The target is a four helix bundle protein from Bacteroidota.

Target sequence: MHNFRQLQIWKEGMAIAKATYLLINILPSKEKFGLISQISRCAVSVPSNVAEGSSRSSNKEFGHFLSIALGSLFELETQLLLSADLGFLTSEHIESLLTEIIQLQKKISTFKKTLI

Starting nanobody, numbered sequentially along the chain: QVQLVESGGGLVQTGDSLRLSCAASGRISSFSYMGWFRQAPGKERELVAAIIVENDLPYYADFAKGRFTISRDNAKNMLYLRMSSLKPEDTAVYYCAAREEYGNIHDAENWKYWGQGTQVTVSS

Computed backbone of the complex, before any changes:
């Protein structure tokens, strides 16, 4: 059992989710049920799955939830890049957040390998 | 108590530049965004530019891109809008505004604090 609030990957997931919520306010209102909804769901899923996995009794189950968090990070990366490609956000808006997302993808992948 | 006070408006000619200023005072620590709206006669207020207070990342409406620059001086609690290549269609009352973190920035109703406005008139 892990104290998930002390996990670096959880702290980084929370920071990414907060930064993402500030950015989705810039998207056009017509995307409320489109990209705004999709991006916010992925952002919240990252720290949520880290926390849920840490509550499980086995490293195998923890690793499964970390795979879900990692998948959400790839989805989030894709949706931010798509938002920029569609002109809803600029490269400057997403550049720093993308760097943090990619770093967390690597940290989760490495952490997950220690559980096998 | 929050107060936003605009200055720098006036009458200019097509092609001129103008810098608007907004002084913020009071309990401003809760601001997540500051921005500029404009309202031409008979039209609704529209977002011109916004800035994320935490990191100074800007947003610009399409009509403002390449011509307008939003910036802040955090030490002085000042927000600026530098407008260049001004056109008659830029004639409007310009409002400084601020808001907390929730809600879409394009909806004026999501902006909690407003200045009195400063008139910009661009002649042919």
């Amino acid at each position: 059992m892990h104290n998930f609030r002390q996990l670096q990957i959880w702290k980084e997931g929370m920071a990414i989710a907060k930064a993402t919520y500030l950015l989705i306010n810039i998207l056009p209102s017509k995307e409320k049920f489109g990209l705004i909804s999709q991006i916010s769901r992925c952002a919240v899923s990252v720290p949520s799955n880290v926390a849920e996995g840490s509550s499980r009794s086995s490293n195998k189950e923890f690793g499964h939830f970390l795979s879900i968090a990692l998948g959400s990070l790839f989805e989030l990366e894709t949706q931010l890049l798509l938002s920029a490609d569609l002109g809803f956000l600029t490269s400057e808006h997403i550049e720093s957040l993308l760097t943090e997302i990619i770093q967390l993808q690597k940290k989760i992948s490495t952490f997950k390998k220690t559980l096998i | 108590q929050v107060q936003l006070v605009e200055s720098g408006g006036g009458l200019v000619q097509t092609g001129d530049s103008l810098r608007l200023s907004c002084a913020a005072s009071g309990r401003i620590s809760s601001f997540s965004y500051m921005g500029w709206f404009r309202q031409a006669p008979g039209k609704e207020r529209e977002l011109v530019a916004a800035i994320i207070v935490e990191n100074d990342l800007p947003y610009y409406a399409d009509f403002a891109k390449g011509r307008f620059t939003i910036s802040r001086d955090n030490a002085k609690n000042m927000l600026y809008l530098r407008m260049s290549s001004l056109k008659p269609e830029d004639t409007a009352v310009y409002y400084c505004a601020a808001r907390e973190e929730y809600g879409n920035i394009h909806d004026a109703e999501n902006w909690k604090y407003w200045g009195q406005g400063t008139q910009v008139t661009v002649s042919s």

Every structure and outcome here comes from computer prediction, and nothing was measured in a laboratory.

## Mutant 1

Three nanobody residues change: tyrosine 33 to histidine, leucine 57 to phenylalanine and asparagine 104 to aspartate. Tyr33, in CDR1, hydrogen-bonds to the target's Asn25 and Leu22 backbone. Leu57, in CDR2, rests against target His93. Asn104, in CDR3, bonds to target Ser29 and the backbone of Asn25 and Leu27.

Computed binding drops sharply, leaving no reliable pose. Aspartate cannot donate hydrogen bonds to backbone carbonyls as asparagine can, which may contribute. The starting design remains the baseline.

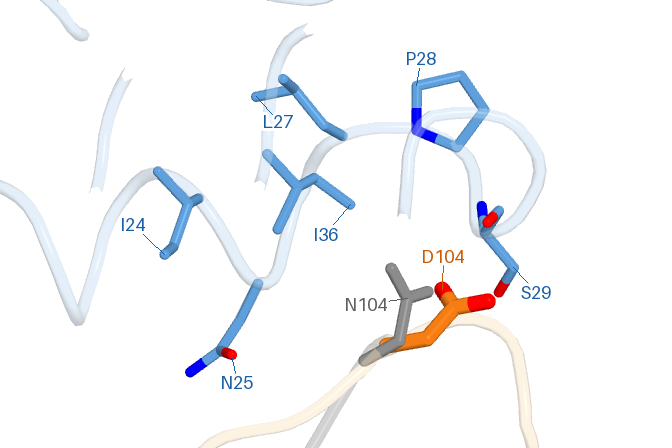
Asparagine 104 to aspartate, laid onto the earlier pose near target Asn25, Leu27 and Ser29, with the old side chain gray, the new one orange and target residues blue. Each close-up shows one of several predicted models, with close polar atoms joined by dashes; the description keeps to bonds found in a majority of the models.

## Mutant 2

The replacements are tyrosine 59 to histidine, glycine 103 to lysine and isoleucine 105 to alanine. Tyr59 and Ile105 both lie against target Ile26. Ile105 also covers target Asn25 and shares a backbone hydrogen bond with it, while Gly103 only grazes that residue.

The modelled interface deteriorates badly, and the nanobody cannot be placed with confidence. Shrinking two side chains around Ile26 plausibly removes hydrophobic contact.

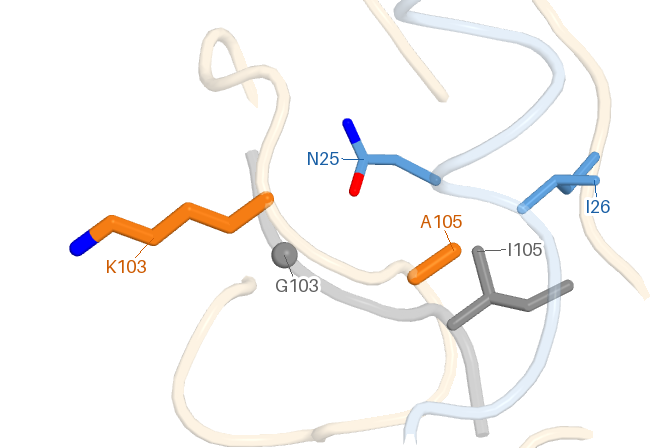
Isoleucine 105 to alanine and glycine 103 to lysine, with target Asn25 and Ile26.

## Mutant 3

This mutant combines tyrosine 59 to leucine, glycine 103 to serine and histidine 106 to tyrosine. Tyr59 contacts the target's Ile26, His106 hydrogen-bonds to that residue's backbone, and Gly103 brushes Asn25.

Computed binding goes far down, with no dependable pose. The longer tyrosine may be unable to reproduce histidine's bond, though the other replacements could equally be responsible.

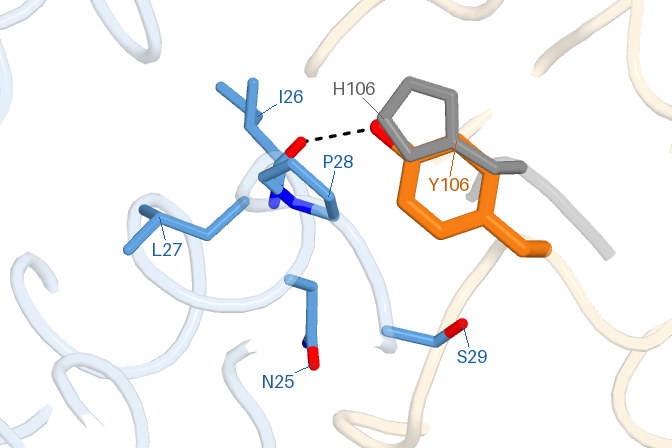
Histidine 106 to tyrosine, beside the target stretch from Asn25 to Ser29.

## Mutant 4

Tyrosine 59 to leucine and glycine 103 to serine return, joined by tyrosine 33 to threonine and isoleucine 52 to valine. Tyr33 bonds to target Leu22 and Asn25, while Ile52 lightly touches Leu23 and Ile26.

No trustworthy complex emerges, and computed binding falls steeply. Smaller side chains at 33, 52 and 59 probably leave the target's hydrophobic helix surface poorly covered.

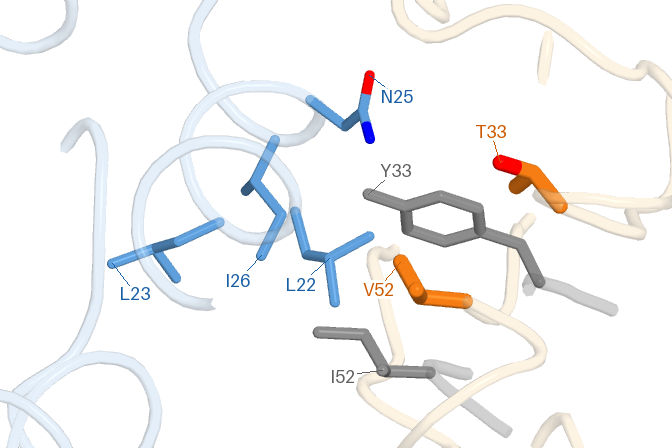
Tyrosine 33 to threonine and isoleucine 52 to valine, with target Leu22, Leu23, Asn25 and Ile26.

## Mutant 5

The only replacement is glycine 103 to arginine, at a CDR3 position that skims target Asn25.

Computed binding goes up, and this becomes the baseline. Arg103 itself still only skims Asn25. Elsewhere in the nanobody, Glu54 gains contact with target Leu22 and Tyr102 with Lys18 and Tyr21, while Glu101 loses a backbone bond to Asn25. The benefit seems indirect, perhaps because replacing flexible glycine favors a different loop shape.

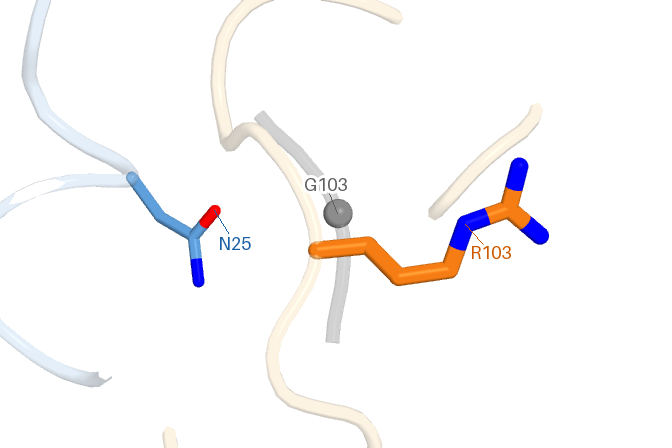
Glycine 103 to arginine, next to target Asn25.

## Mutant 6

Three aromatic positions change: tyrosine 33 to phenylalanine, tyrosine 59 to tryptophan and tyrosine 102 to glycine. Tyr33 bonds to target Leu22 and Asn25, and Tyr59 meets Ile26. Tyr102 spans Lys18, Tyr21 and Leu22 and bonds to Asn25 through its backbone.

Computed binding holds roughly steady, so the baseline stays. Phe33 loses the hydrogen bonds but lies against Leu22, Asn25 and Ile26. Trp59 keeps Ile26, and Gly102 retains almost no contact. Tyr33's hydroxyl and Tyr102's ring appear dispensable here, although gains and losses may cancel.

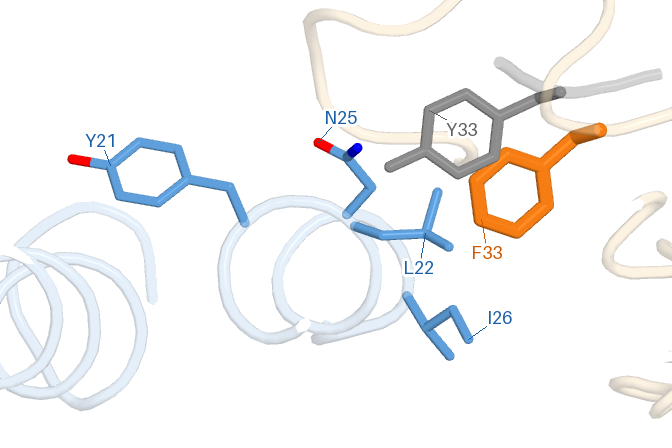
Tyrosine 33 to phenylalanine, with target Tyr21, Leu22, Asn25 and Ile26.

## Mutant 7

Aspartate 107 to glutamate lengthens a CDR3 side chain that just reaches Ser29, in a target loop.

The modelled interface rates about the same, and the replacement is not kept. Glu107 does hydrogen-bond to Ser29, but a bond at the edge of a site may gain little over bonding to water.

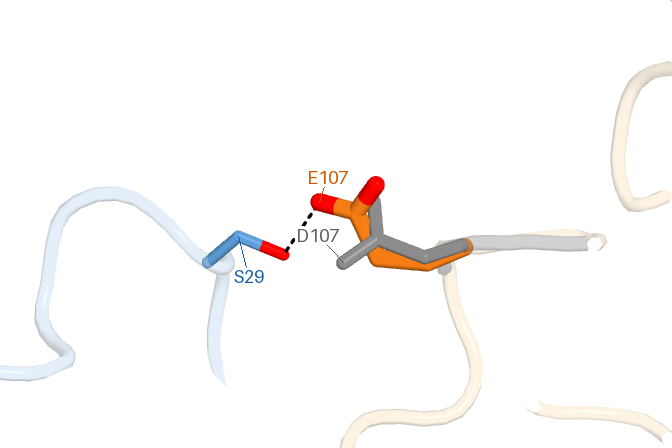
Aspartate 107 to glutamate, beside target Ser29.

## Mutant 8

Here the replacements are glutamate 54 to glycine, tyrosine 102 to leucine and isoleucine 105 to leucine. Glu54 touches target Leu22, Tyr102 covers Lys18, Tyr21 and Leu22, and Ile105 sits against Asn25 and Ile26.

Computed binding plunges, and no convincing pose remains. Since position 102 tolerated glycine, suspicion falls more on losing Glu54 or altering the branching at 105.

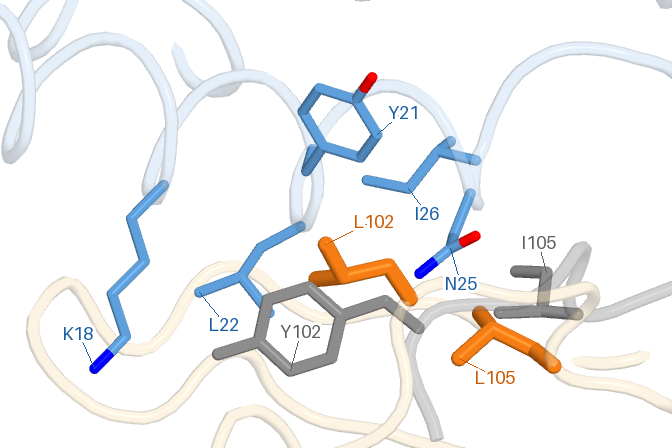
Tyrosine 102 to leucine and isoleucine 105 to leucine, with target Lys18, Tyr21, Leu22, Asn25 and Ile26.

## Mutant 9

Asparagine 104 to glutamine is tested alone. The Asn104 side chain bonds to the target backbone at Asn25 and Leu27, and both bonds to and nestles against Ser29.

Computed binding goes down. Gln104 keeps its own backbone bond to Asn25 and a bond to Ser29, but its side chain no longer bonds to the target backbone. New bonds from nanobody Arg103 and His106 do not make up the difference. The amide is probably one carbon too long for this turn.

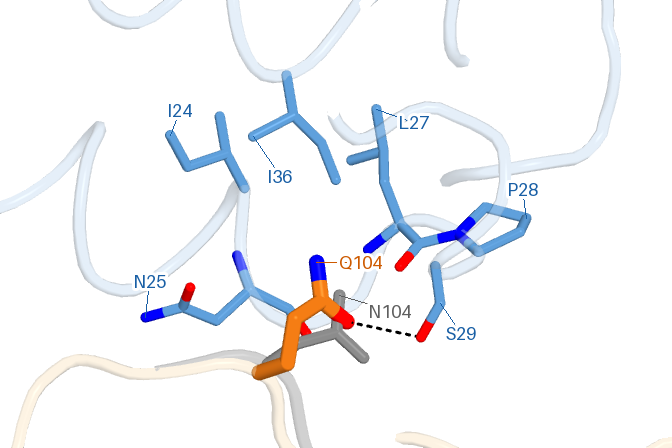
Asparagine 104 to glutamine, with target Asn25, Leu27 and Ser29.

## Mutant 10

Serine 32 to isoleucine and tyrosine 59 to phenylalanine accompany asparagine 104 to aspartate. Ser32 grazes target Leu22, Tyr59 contacts Ile26, and Asn104 bonds to Asn25, Leu27 and Ser29.

The modelled interface deteriorates greatly. Ile32 and Phe59 keep their predecessors' contacts, but Asp104 loses every hydrogen bond, and nanobody Tyr102 loses its bond to Asn25. The likeliest cause is a negative charge facing backbone oxygens that need a donor.

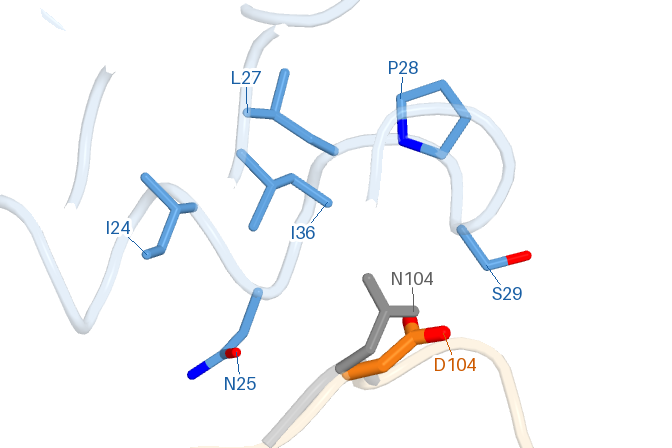
Asparagine 104 to aspartate, with target Asn25, Leu27 and Ser29.

## Mutant 11

This mutant carries valine 53 to leucine, arginine 99 to glutamine and tyrosine 102 to valine. Val53 has no lasting target contact, Arg99 brushes Asn25, and Tyr102 lies across Lys18, Tyr21 and Leu22.

Computed binding rises, and all three enter the baseline. Val102 gives up Lys18 but keeps Tyr21, Leu22 and the backbone bond to Asn25. Leu53 and Gln99 make no consistent contact, and nanobody Asn104 loses its side-chain bond to Asn25. Valine evidently fits this hydrophobic patch, but the contacts do not explain the gain.

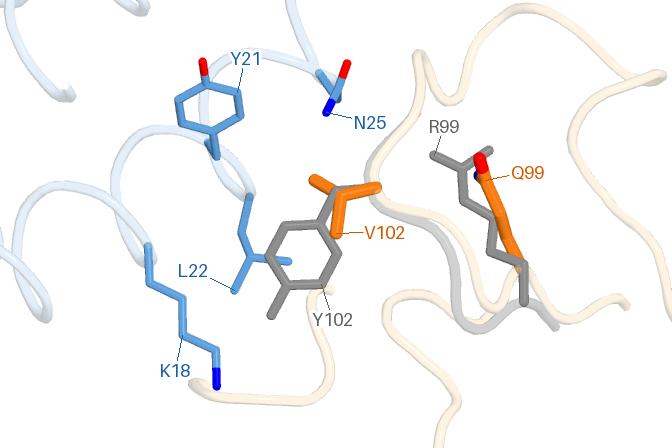
Tyrosine 102 to valine and arginine 99 to glutamine, with target Lys18, Tyr21, Leu22 and Asn25.

## Mutant 12

The replacements are serine 30 to isoleucine, glutamate 100 to aspartate and aspartate 107 to glutamate. Of the old residues, only Asp107 reaches the target, faintly, at Ser29.

Computed binding is essentially unchanged, and none is kept. Glu107 bonds to Ser29 and rests against it, and nanobody Asn104 recovers its side-chain bond to Asn25. Again, added contacts bring no clear benefit.

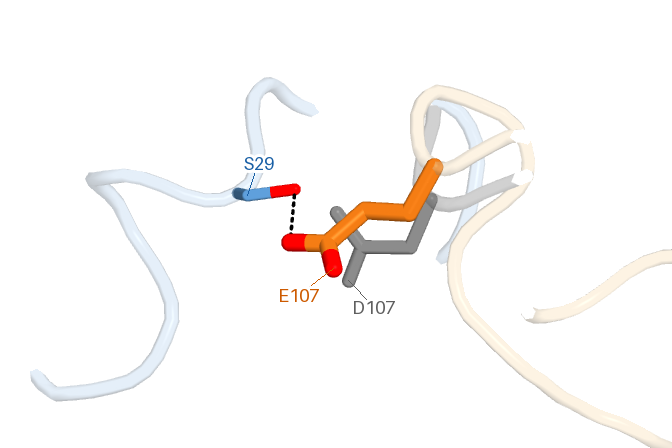
Aspartate 107 to glutamate, with target Ser29.

## Mutant 13

Aspartate 107 to glutamate now comes with serine 32 to alanine, proline 58 to lysine and alanine 108 to glutamate. Asp107 grazes target Ser29 and Ser32 grazes Leu22. Pro58 bonds to His93 through its backbone, and Ala108 makes no regular contact.

The modelled interface improves, so all four join the baseline. Lys58 preserves the backbone bond, Ala32 stays marginal and Glu108 does not engage the target. Glu107 and Asn104 make the same gains as in mutant 12. That points toward the other three replacements or the combination, though their contacts reveal no reason.

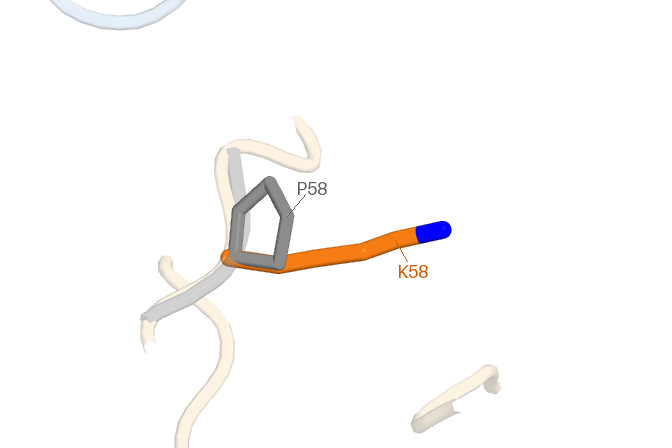
Proline 58 to lysine, with no target residue close enough to be drawn.

## Mutant 14

Three positions change: alanine 32 to isoleucine, isoleucine 105 to lysine and glutamate 107 to glutamine. Ala32 skims target Leu22, Ile105 covers Asn25 and Ile26, and Glu107 bonds to Ser29.

Computed binding falls a long way, and the pose becomes unreliable. Charged lysine likely suits Ile26 poorly. Alanine and leucine at 105 also accompanied large losses, though never as lone replacements.

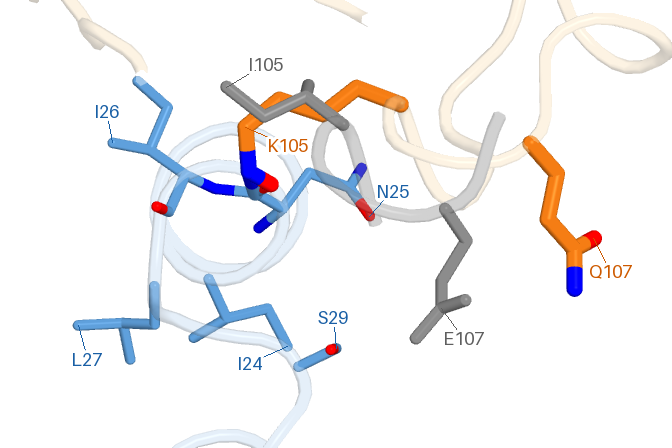
Isoleucine 105 to lysine and glutamate 107 to glutamine, with target Asn25, Ile26 and Ser29.

## Mutant 15

This mutant has glutamate 54 to proline, lysine 58 to tyrosine, tyrosine 59 to proline and arginine 103 to serine. Glu54 touches target Leu22 and forms a salt bridge with Lys18. Lys58 bonds to His93, Tyr59 meets Ile26, and Arg103 brushes Asn25.

The modelled interface deteriorates severely. Pro54 and Pro59 still touch Leu22 and Ile26, but the salt bridge and His93 bond disappear, as do some contacts of nanobody Tyr33, Ile52 and Val102. Two prolines may distort CDR2.

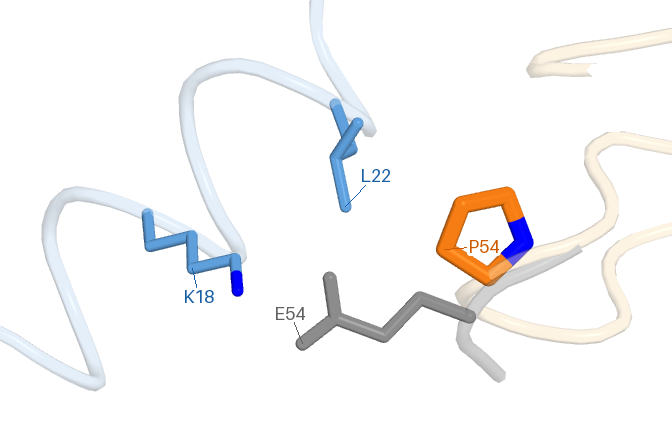
Glutamate 54 to proline, with target Lys18 and Leu22.

## Mutant 16

The replacements are tyrosine 59 to threonine, arginine 103 to glycine and glutamate 107 to valine. The old residues contact target Ile26, Asn25 (lightly) and Ser29, respectively.

Computed binding declines. Thr59 still reaches Ile26, but Val107 cannot bond to Ser29, and nanobody Val102 loses its hold on Tyr21, Leu22 and Asn25. This echoes mutant 5, suggesting that Arg103 helps position its neighbor.

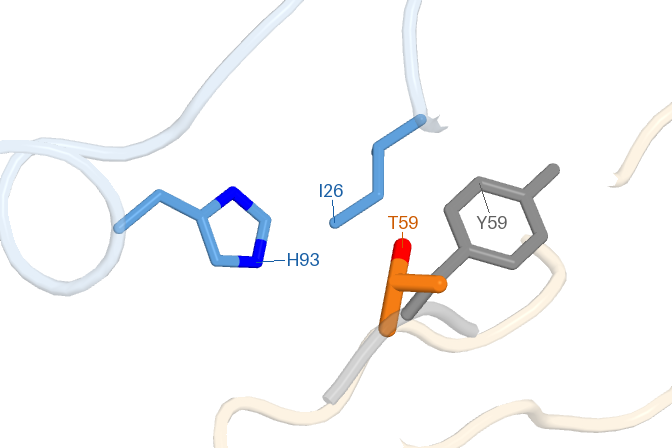
Tyrosine 59 to threonine, with target Ile26 and His93.

## The resulting design

Mutant 13 is the best overall, combining its replacements with those of mutants 5 and 11. Its interface is confidently modelled, and its computed binding is far above the start's.

Final sequence: QVQLVESGGGLVQTGDSLRLSCAASGRISSFAYMGWFRQAPGKERELVAAIILENDLKYYADFAKGRFTISRDNAKNMLYLRMSSLKPEDTAVYYCAAQEEVRNIHEEENWKYWGQGTQVTVSS

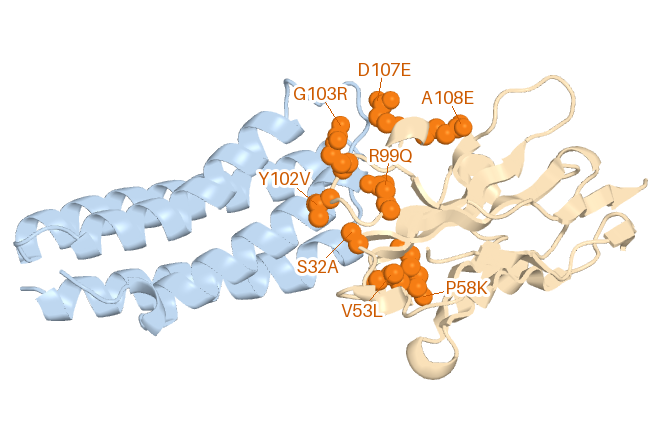
The whole final complex, with the target pale blue, the nanobody pale orange and side chains that differ from the start as orange spheres.

## What the target wants

The predictions favor hydrophobic cover for the target's helical Tyr21, Leu22 and Ile26. The nanobody supplies it with an aromatic ring at 33, isoleucines at 52 and 105, tyrosine at 59 (tryptophan was tolerated in one combination) and a compact valine at 102.

Target Asn25 through Ser29 calls for precise hydrogen bonding, from Asn104's short amide, His106 and the CDR3 backbone. Arg103 appears to support that loop indirectly. At the edges, Glu54 pairs with target Lys18, Leu57 and the backbone at 58 engage His93, and Glu107 reaches Ser29, though with no predicted benefit alone.

The predictions argue against glutamine at 104 and, less directly, against aspartate there, replacing Ile105, small side chains at 33 or 59, and glycine or proline at 54. Those latter warnings come from combined replacements, so individual blame remains uncertain.